Scientist: What surface of the target does this nanobody cover?

Colleague: A largely helical face of a site-specific integrase from Burkholderiales, where hydrophobic side chains lie among charged ones. The structures are computed rather than measured, so every effect on binding is a prediction.

Scientist: The target sequence is: MTINRHSKSVTPIHKSYARQMANLWSSCGESKTKHAKTLTKQDIELVLTYIEPRQHAPRNRALLMITYYSGMRVGEVAGLRYKDIVDVDRNIRAEILLLPEITNGAAERTVFISEKLRLELTHYLNVTEFRDPHDKFFYTQKKNSEGFTPNTLAQHFHYLYRRSGVVGATGHSGRRSFIKNLASKGVSVHVLADLAGHKSVATTRQYINKKEDVQRQAVELI

The starting nanobody is: EVQLVESGGGLVQPGGSLRLSCAASGFTISEYSVSWVRQAPGKGLEWIGRINFLGVTLYNPSLKSLVTISRDNSKNTLYLQMNSLRAEDTATYYCATSDFGFTYYLYYEYWGQGTTVTVSS

The predicted pose of the binder on its target:
């Protein structure tokens, strides 16, 4: 298999198909996200320092930043097309609607693009040639429209973090950091659940620190 | 609170050298990526280079041979050494930073006021 093609071949095997599919999809699961390392500012800078002098620096930076600033799952990032994120005027959209085919059957949700993230994605857009609105936004090869699969993107993040010396980070670390950072800034659990695409607030509450000081301070607000 | 103050600008003859300073206060300069940016009269902003918190420098390729960025952590100060100055190097020079330094971008959350360099005989 050449590096400019992703194999989609799934061969019937003697092992349980359900187990193998769970292994493939577990790289995108919320269980992996809540156990991933939270990225510090130092961790981000280490990754950026590794990326900057190497091939695909704008792409790899944009990949890191979209997970960190929007909390998108790796599988969702791998599925993004040009038309999903770029408008007719060649501007990065302020909002992206993630439909079920991108969310792997989960509920659709809106992802909001902050000004910081928009600037990061705009740089990548400006140095990348797209030929068709249905092209994957994140190419594996600049002359090939196929892009990453969820699995190959998860492995790509694993390599980036390992090569950067950020021990314990995975493709889920950007999303974990997004959720944890917003939680630490006091974003309500219901808003955070919507932003993270959680079906239940109980899932979101697992990211919230239960600090007695915060609870005590809250009751003083009224 | 967060403040960047450039100094060391002035009039210099063509072929001369000049060292600019950027004094930081309200934050520790070695914990951030800090850039030098310039703006010639009537022109847009031009990125010169940056030093990240790991001490790794990166320069605009068109200026790489003419400039050196360094940092003195004990003085919380960033420097820009410029050599072989030409008339087209006449500009206002800024230092600037954000949470994650932009290598190719001119978006920064914090800017200094700038120091003006004039290269003229």
């Amino acid at each position: 298999m050449t590096i400019n093609r992703h194999s989609k071949s799934v061969t019937p095997i003697h092992k349980s198909y359900a187990r193998q599919m769970a292994n493939l999809w577990s790289s995108c699961g919320e269980s992996k996200t809540k156990h991933a390392k939270t990225l510090t500012k130092q961790d981000i800078e280490l990754v950026l320092t590794y990326i900057e002098p190497r091939q695909h620096a704008p792409r790899n930076r944009a990949l890191l930043m979209i997970t960190y600033y929007s909390g998108m799952r790796v599988g969702e990032v791998a599925g993004l097309r040009y038309k999903d994120i770029v408008d007719v005027d060649r501007n990065i959209r302020a909002e992206i609607l993630l439909l079920p085919e991108i969310t792997n059957g989960a509920a659709e949700r809106t992802v909001f693009i902050s000004e910081k993230l928009r600037l990061e994605l705009t740089h990548y857009l400006n140095v990348t040639e797209f030929r068709d609105p249905h092209d994957k936004f994140f190419y594996t090869q600049k002359k090939n429209s196929e892009g990453f699969t969820p699995n190959t993107l998860a492995q790509h993040f694993h390599y980036l973090y390992r090569r950067s010396g950020v021990v314990g980070a995975t493709g889920h670390s950007g999303r974990r950091s997004f959720i944890k950072n917003l939680a630490s800034k006091g974003v309500s659990v219901h808003v955070l659940a919507d932003l993270a695409g959680h079906k239940s607030v109980a899932t979101t509450r697992q990211y919230i620190n239960k600090k007695e000081d915060v609870q005590r301070q809250a009751v003083e607000l009224i | 609170e967060v403040q960047l103050v450039e100094s060391g600008g002035g009039l210099v003859q063509p072929g001369g050298s000049l060292r600019l300073s950027c004094a930081a206060s309200g934050f520790t300069i070695s914990e951030y990526s800090v850039s030098w940016v310039r703006q010639a009269p009537g022109k847009g902003l031009e990125w010169i280079g940056r030093i990240n918190f790991l001490g790794v420098t990166l320069y605009n390729p068109s200026l790489k041979s003419l400039v050196t960025i360094s940092r003195d952590n004990s003085k919380n100060t960033l420097y820009l050494q410029m050599n072989s100055l030409r008339a087209e190097d006449t500009a206002t020079y800024y230092c600037a930073t954000s949470d994650f330094g932009f290598t190719y971008y001119l978006y920064y959350e914090y800017w200094g006021q700038g120091t003006t360099v004039t290269v003229s005989s």

Numbering is sequential along each chain, not by an antibody scheme. Each mutant is built on and compared with the baseline, the best design so far. What does E to D at position 109 do?

Colleague: It leaves the nanobody about as likely to bind, by the model. In CDR3, E109 forms a salt bridge with target K116, whereas the shorter aspartate finds no lasting partner. Binder D99 also loses its bridge to K116, though new packing by binder F102 and Y104 may compensate. The baseline stays.

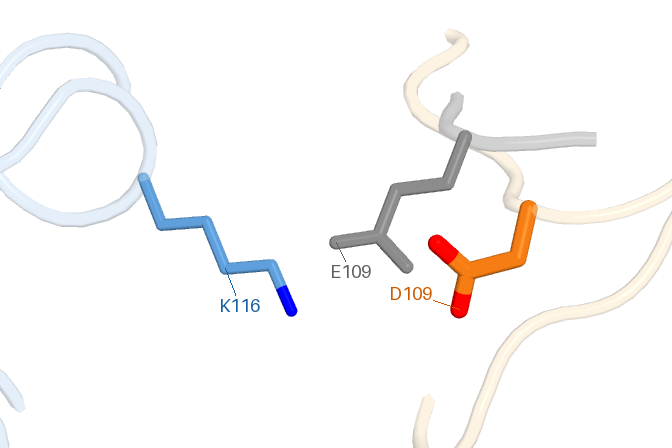
E to D at position 109, with the old side chain gray, the new one orange and target K116 blue. Each close-up shows one of several predicted models, with close polar atoms joined by dashes; only those that persist from model to model count as bonds in the text.

Scientist: And F to Y at position 100?

Colleague: The predicted chance of binding is about the same, so F100 stays. This CDR3 ring nestles among target K41, I44, M65, Y68 and Y69. With the added hydroxyl, the nanobody shifts and Y100 lies against target K116. Binder F102 moves onto target K41, I44 and L48, perhaps filling in for it.

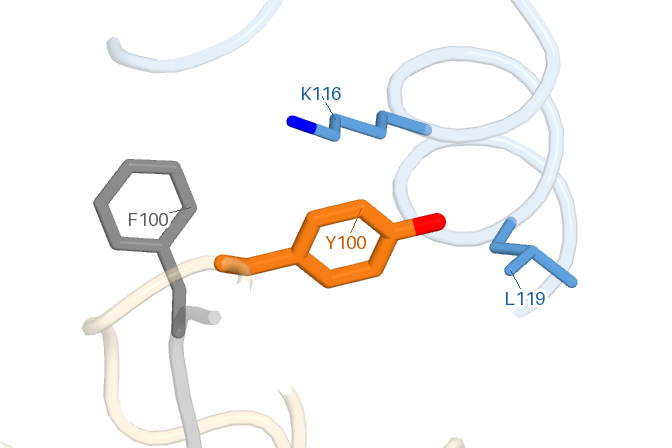
F to Y at position 100 with target K116 and L119, the old binder overlaid on the new pose.

Scientist: What about N to Y at position 52 with G to K at position 101?

Colleague: That mutant is less likely to bind, by the model. In the baseline, N52 in CDR2 hydrogen-bonds to target T49, and the backbone of G101 in CDR3 to target R61. Larger residues may crowd these bonds, but the mutant cannot be placed reliably, so its contacts are unknown.

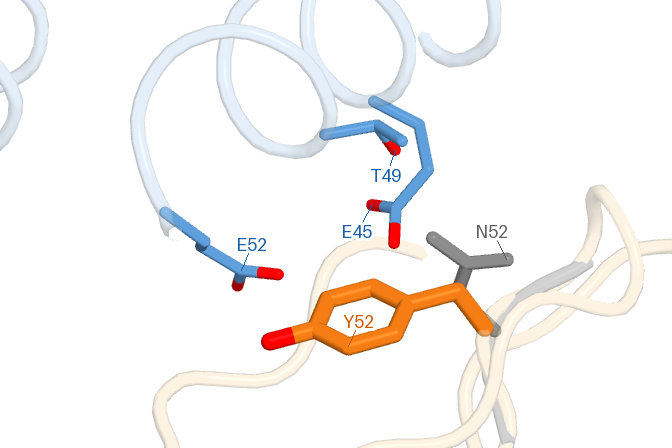
N to Y at position 52, overlaid on the earlier pose, with target E45, T49 and E52.

Scientist: F to Y at position 53, plus T to Y at position 103?

Colleague: The model makes binding less likely. F53 in CDR2 rests on target Q42 and E45, while T103 in CDR3 grazes target E52. With both tyrosines, no dependable arrangement emerges, and neither can be blamed alone. The starting design remains the baseline.

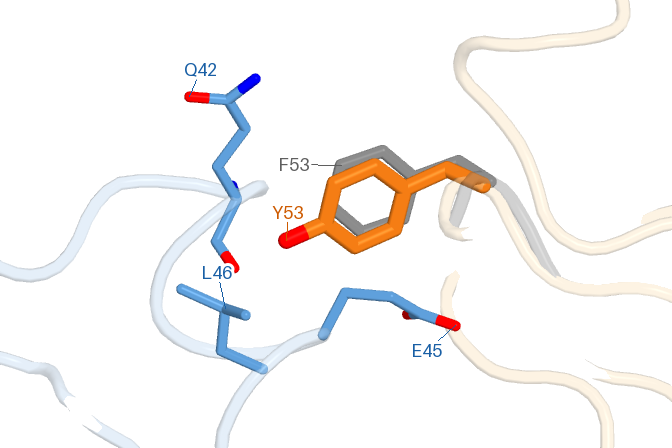
F to Y at position 53, overlaid on the earlier pose, with target Q42, E45 and L46.

Scientist: How about F to A at position 53 and L to I at position 54?

Colleague: This mutant is more likely to bind, by the model, and becomes the baseline. Alanine gives up the ring's packing and only brushes target E45. But where L54 leans on target L46, I54 spreads across Q42, E45, L46 and T49. Binder D99 also gains a salt bridge to target K41, and F100 reaches target E45. Isoleucine, branched nearer the backbone, may fit this helix better, though the substitutions are not separated here.

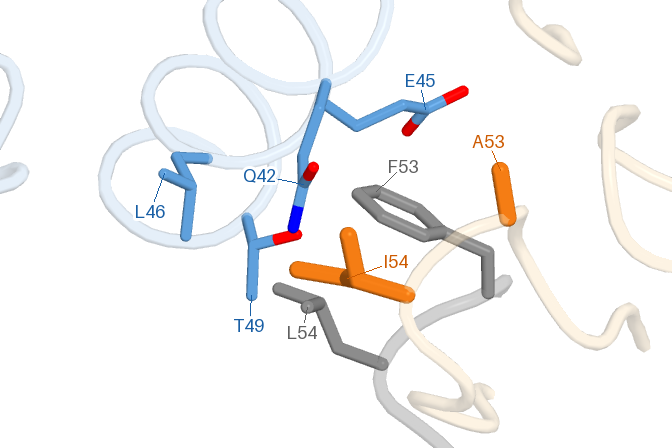
L to I at position 54 and F to A at position 53, with target Q42, E45, L46 and T49.

Scientist: What comes of N to L at position 52 with F to V at position 102?

Colleague: Binding becomes far less likely in the prediction. Binder N52 lies against target E45 and bonds to T49, and F102 in CDR3 covers target L119 and E120. Leucine's side chain cannot hydrogen-bond and valine offers less surface, so either could matter, but there is no trustworthy pose to inspect.

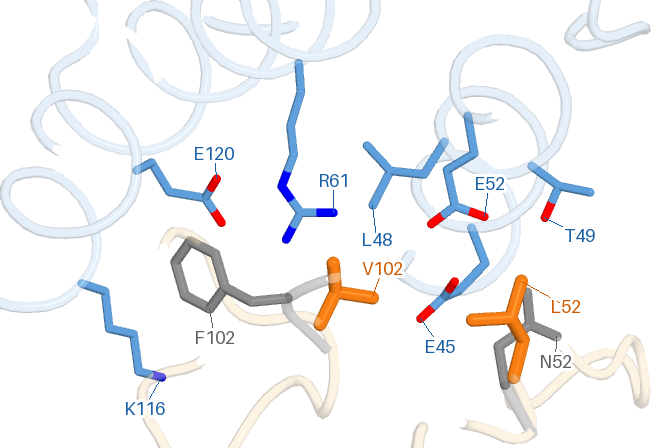
F to V at position 102 and N to L at position 52, overlaid on the earlier pose, with target E45, L48, T49, E52, R61, K116 and E120.

Scientist: Suppose F to Y at position 100 and E to D at position 109 come together?

Colleague: By the model, the pair is less likely to bind, although each is neutral in the starting design. D109 keeps the bridge to target K116. Y100, however, leaves the patch around target I44, L48 and M65, touching just Y69 and K116. The nanobody shifts, losing the links from D99 to target K41 and from G101 to target R61. That greasy patch may accommodate a hydroxyl poorly.

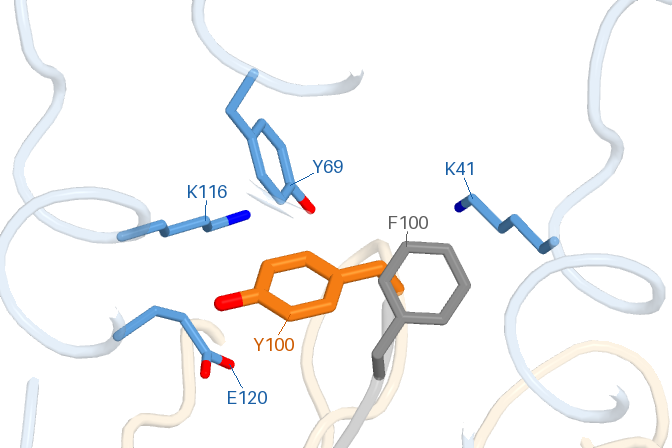
F to Y at position 100 with target K41, Y69, K116 and E120, the old binder overlaid on the new pose.

Scientist: R to N at position 50, with G to R at position 101?

Colleague: That one is far less likely to bind, the model says, and has no clear placement. R50 in CDR2 forms a salt bridge with target E52, which neutral asparagine cannot do. Replacing G101 also puts a bulky positive residue where the backbone meets target R61, itself positive. Both may contribute.

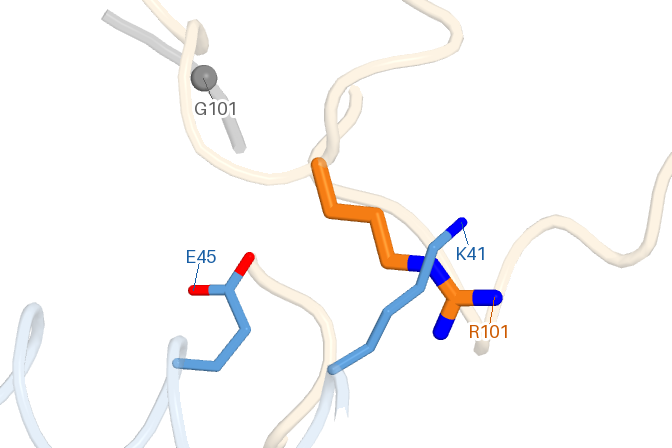
G to R at position 101, overlaid on the earlier pose, with target K41 and E45.

Scientist: What of Y to Q at position 32 and D to W at position 99?

Colleague: The mutant is predicted to be less likely to bind. Position 32 in CDR1 only skims target K41 either way. D99 bridges target K41 and K116, whereas tryptophan lies on target Y69 in a shifted pose. The new packing probably fails to repay the lost charge pairing.

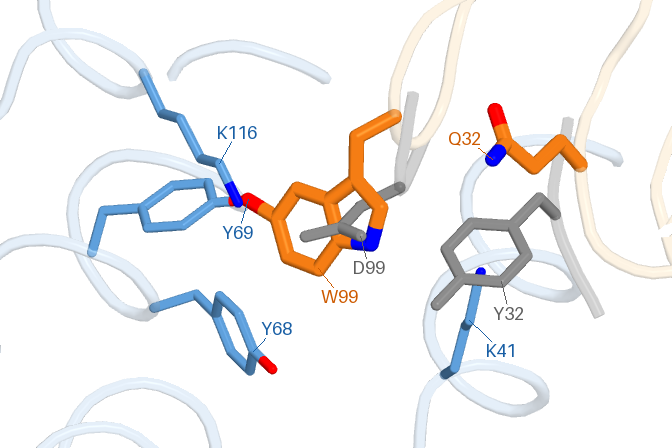
D to W at position 99 and Y to Q at position 32, with target K41, Y68, Y69 and K116.

Scientist: And S to Y at position 33 with V to L at position 56?

Colleague: Far less likely to bind, by the model. S33 in CDR1 just reaches target E45, and V56 in CDR2 sits against target T49. Both replacements are larger, so crowding is plausible, but no reliable structure shows it.

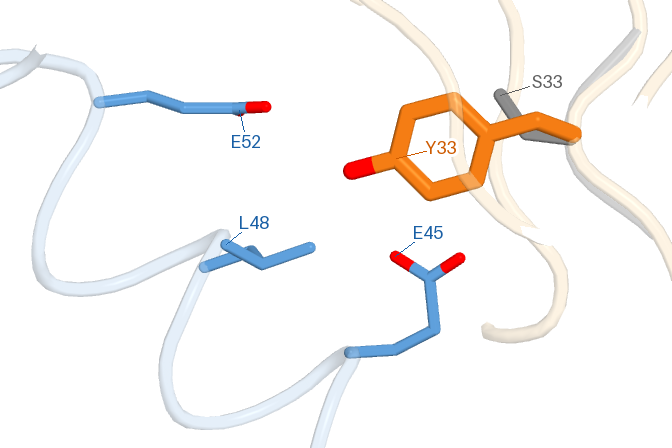
S to Y at position 33, overlaid on the earlier pose, with target E45, L48 and E52.

Scientist: How does N to K at position 52 fare with F to W at position 102?

Colleague: The model finds it far less likely to bind and cannot settle on a pose. Lysine might seem suited to nearby target E45, but may be too long to reproduce asparagine's bond to target T49. Tryptophan may also overfill the place F102 occupies against target L119 and E120.

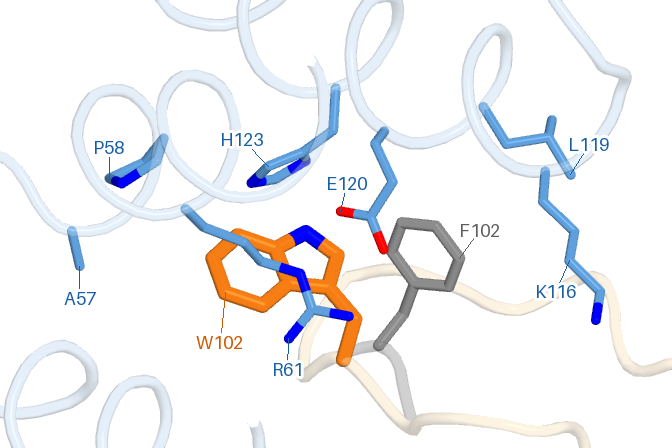
F to W at position 102, overlaid on the earlier pose, with target A57, P58, R61, K116, L119, E120 and H123.

Scientist: Y to A at position 32, with I to L at position 54?

Colleague: Modelled binding is about as likely as before, and the baseline holds. Alanine loses a faint touch on target K41. Leucine keeps target E45 and L46 but gives up Q42 and T49. This suggests that Y32 contributes little, and cautions against crediting isoleucine alone for the earlier gain.

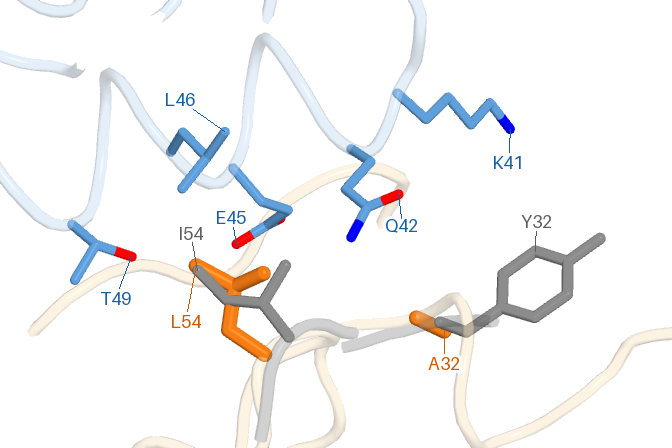
I to L at position 54 and Y to A at position 32, with target K41, Q42, E45, L46 and T49.

Scientist: What if N to K at position 52 accompanies A to Y at position 53?

Colleague: Then the nanobody is far less likely to bind, by the model, and its placement is uncertain. Tyrosine replaces an alanine that hardly meets target E45, and the asparagine bonded to target T49 is gone. Each mutant replacing binder N52 so far suffers, which points to that residue, though it never changes alone.

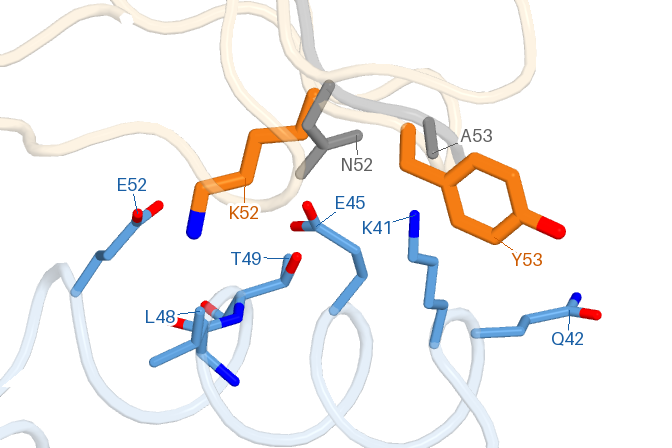
N to K at position 52 and A to Y at position 53, overlaid on the earlier pose, with target K41, Q42, E45, L48, T49 and E52.

Scientist: I to W at position 54, and D to R at position 99?

Colleague: Binding is computed to be far less likely, with no convincing pose. Arginine puts a positive charge where D99 pairs with target K41 and K116, so repulsion is plausible. Tryptophan may also be too broad for the spot I54 fills near target L46 and T49.

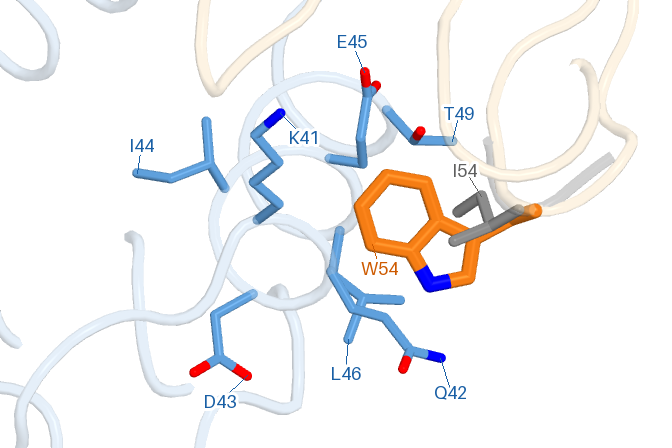
I to W at position 54, overlaid on the earlier pose, with target K41 through L46 and T49.

Scientist: What does L to F at position 58 do?

Colleague: It makes the nanobody more likely to bind, by the model, and joins A53 and I54 in the baseline. L58 in CDR2 scarcely reaches target E52, while phenylalanine lies against target T49 and E52. The broad ring probably covers surface that leucine leaves open. Elsewhere, binder F102 gains contact with target R61, and binder Y104 leaves target H123.

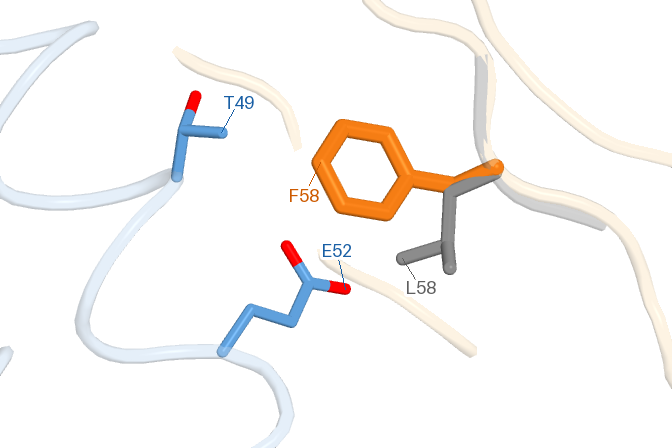
L to F at position 58, with target T49 and E52.

Scientist: And T to I at position 103 with Y to N at position 105?

Colleague: This CDR3 mutant is less likely to bind, according to the model. In the current baseline, T103 hydrogen-bonds to target E52 and Y105 rests on target H123. Isoleucine still touches E52 but lacks the hydroxyl, asparagine holds no steady contact, and the pose moves. Either loss could explain the decline.

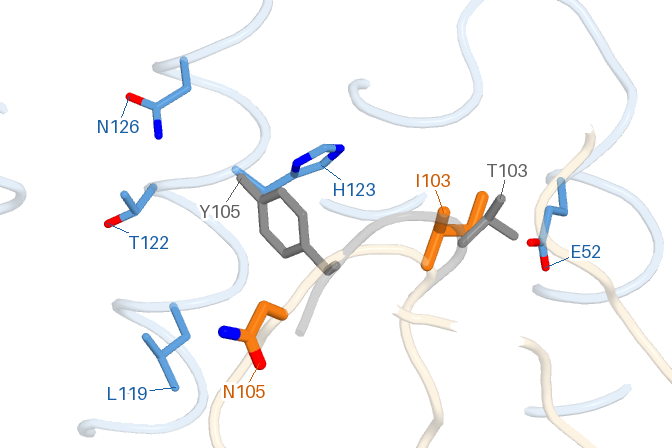
Y to N at position 105 and T to I at position 103, with target E52, L119, T122, H123 and N126.

Scientist: How about A to I at position 53 with E to D at position 109?

Colleague: By the model, this mutant is far more likely to bind, and it becomes the baseline. Where alanine only brushes target E45, I53 presses against target K41 and E45, probably using the nonpolar stems of those charged side chains. The nanobody shifts, and position 109 trades a glancing contact with target K116 for a salt bridge to target R5. Aspartate alone is neutral in the starting design, but that background differs, so neither substitution takes sole credit.

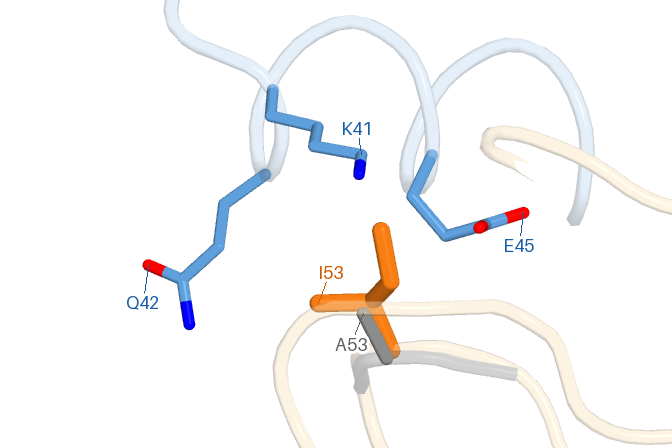
A to I at position 53 with target K41, Q42 and E45, the old binder overlaid on the new pose.

Scientist: Which design comes out best overall?

Colleague: That one, which differs from the start by carrying I53, I54, F58 and D109. The model is confident of its interface and rates it far more likely to bind than the start.

Its sequence is: EVQLVESGGGLVQPGGSLRLSCAASGFTISEYSVSWVRQAPGKGLEWIGRINIIGVTFYNPSLKSLVTISRDNSKNTLYLQMNSLRAEDTATYYCATSDFGFTYYLYYDYWGQGTTVTVSS

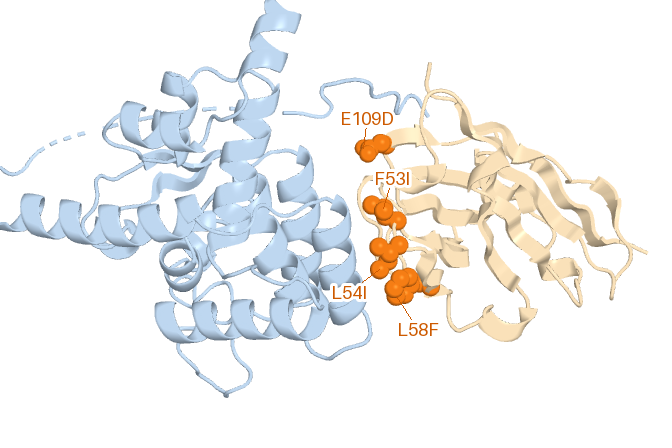
The final complex, with the target pale blue, the binder pale orange and the side chains that differ from the start as orange spheres.

Scientist: So what does this target want from a binder?

Colleague: The predictions favor a CDR2 that lays hydrophobic side chains along the target helix from K41 to E52: branched ones at positions 53, 54 and 56, and an aromatic ring at 58. Beside them, binder R50 supplies a positive charge for target E52, and the compact amide of N52 bonds to target T49.

In CDR3, they favor acidic D99 for target K41 and K116, and D109 for target R5. F100 suits the hydrophobic patch of target I44, L48 and M65, while G101 offers its backbone to target R61 and T103 its hydroxyl to target E52. The rings of F102, Y105 and Y107 cover the surface around target P58, R61, L119 and H123.

They disfavor removing the charges at binder positions 50 and 99, replacing N52 or F102, and adding bulk at 33 or 101. Those warnings all come from paired substitutions, so each remains an inference.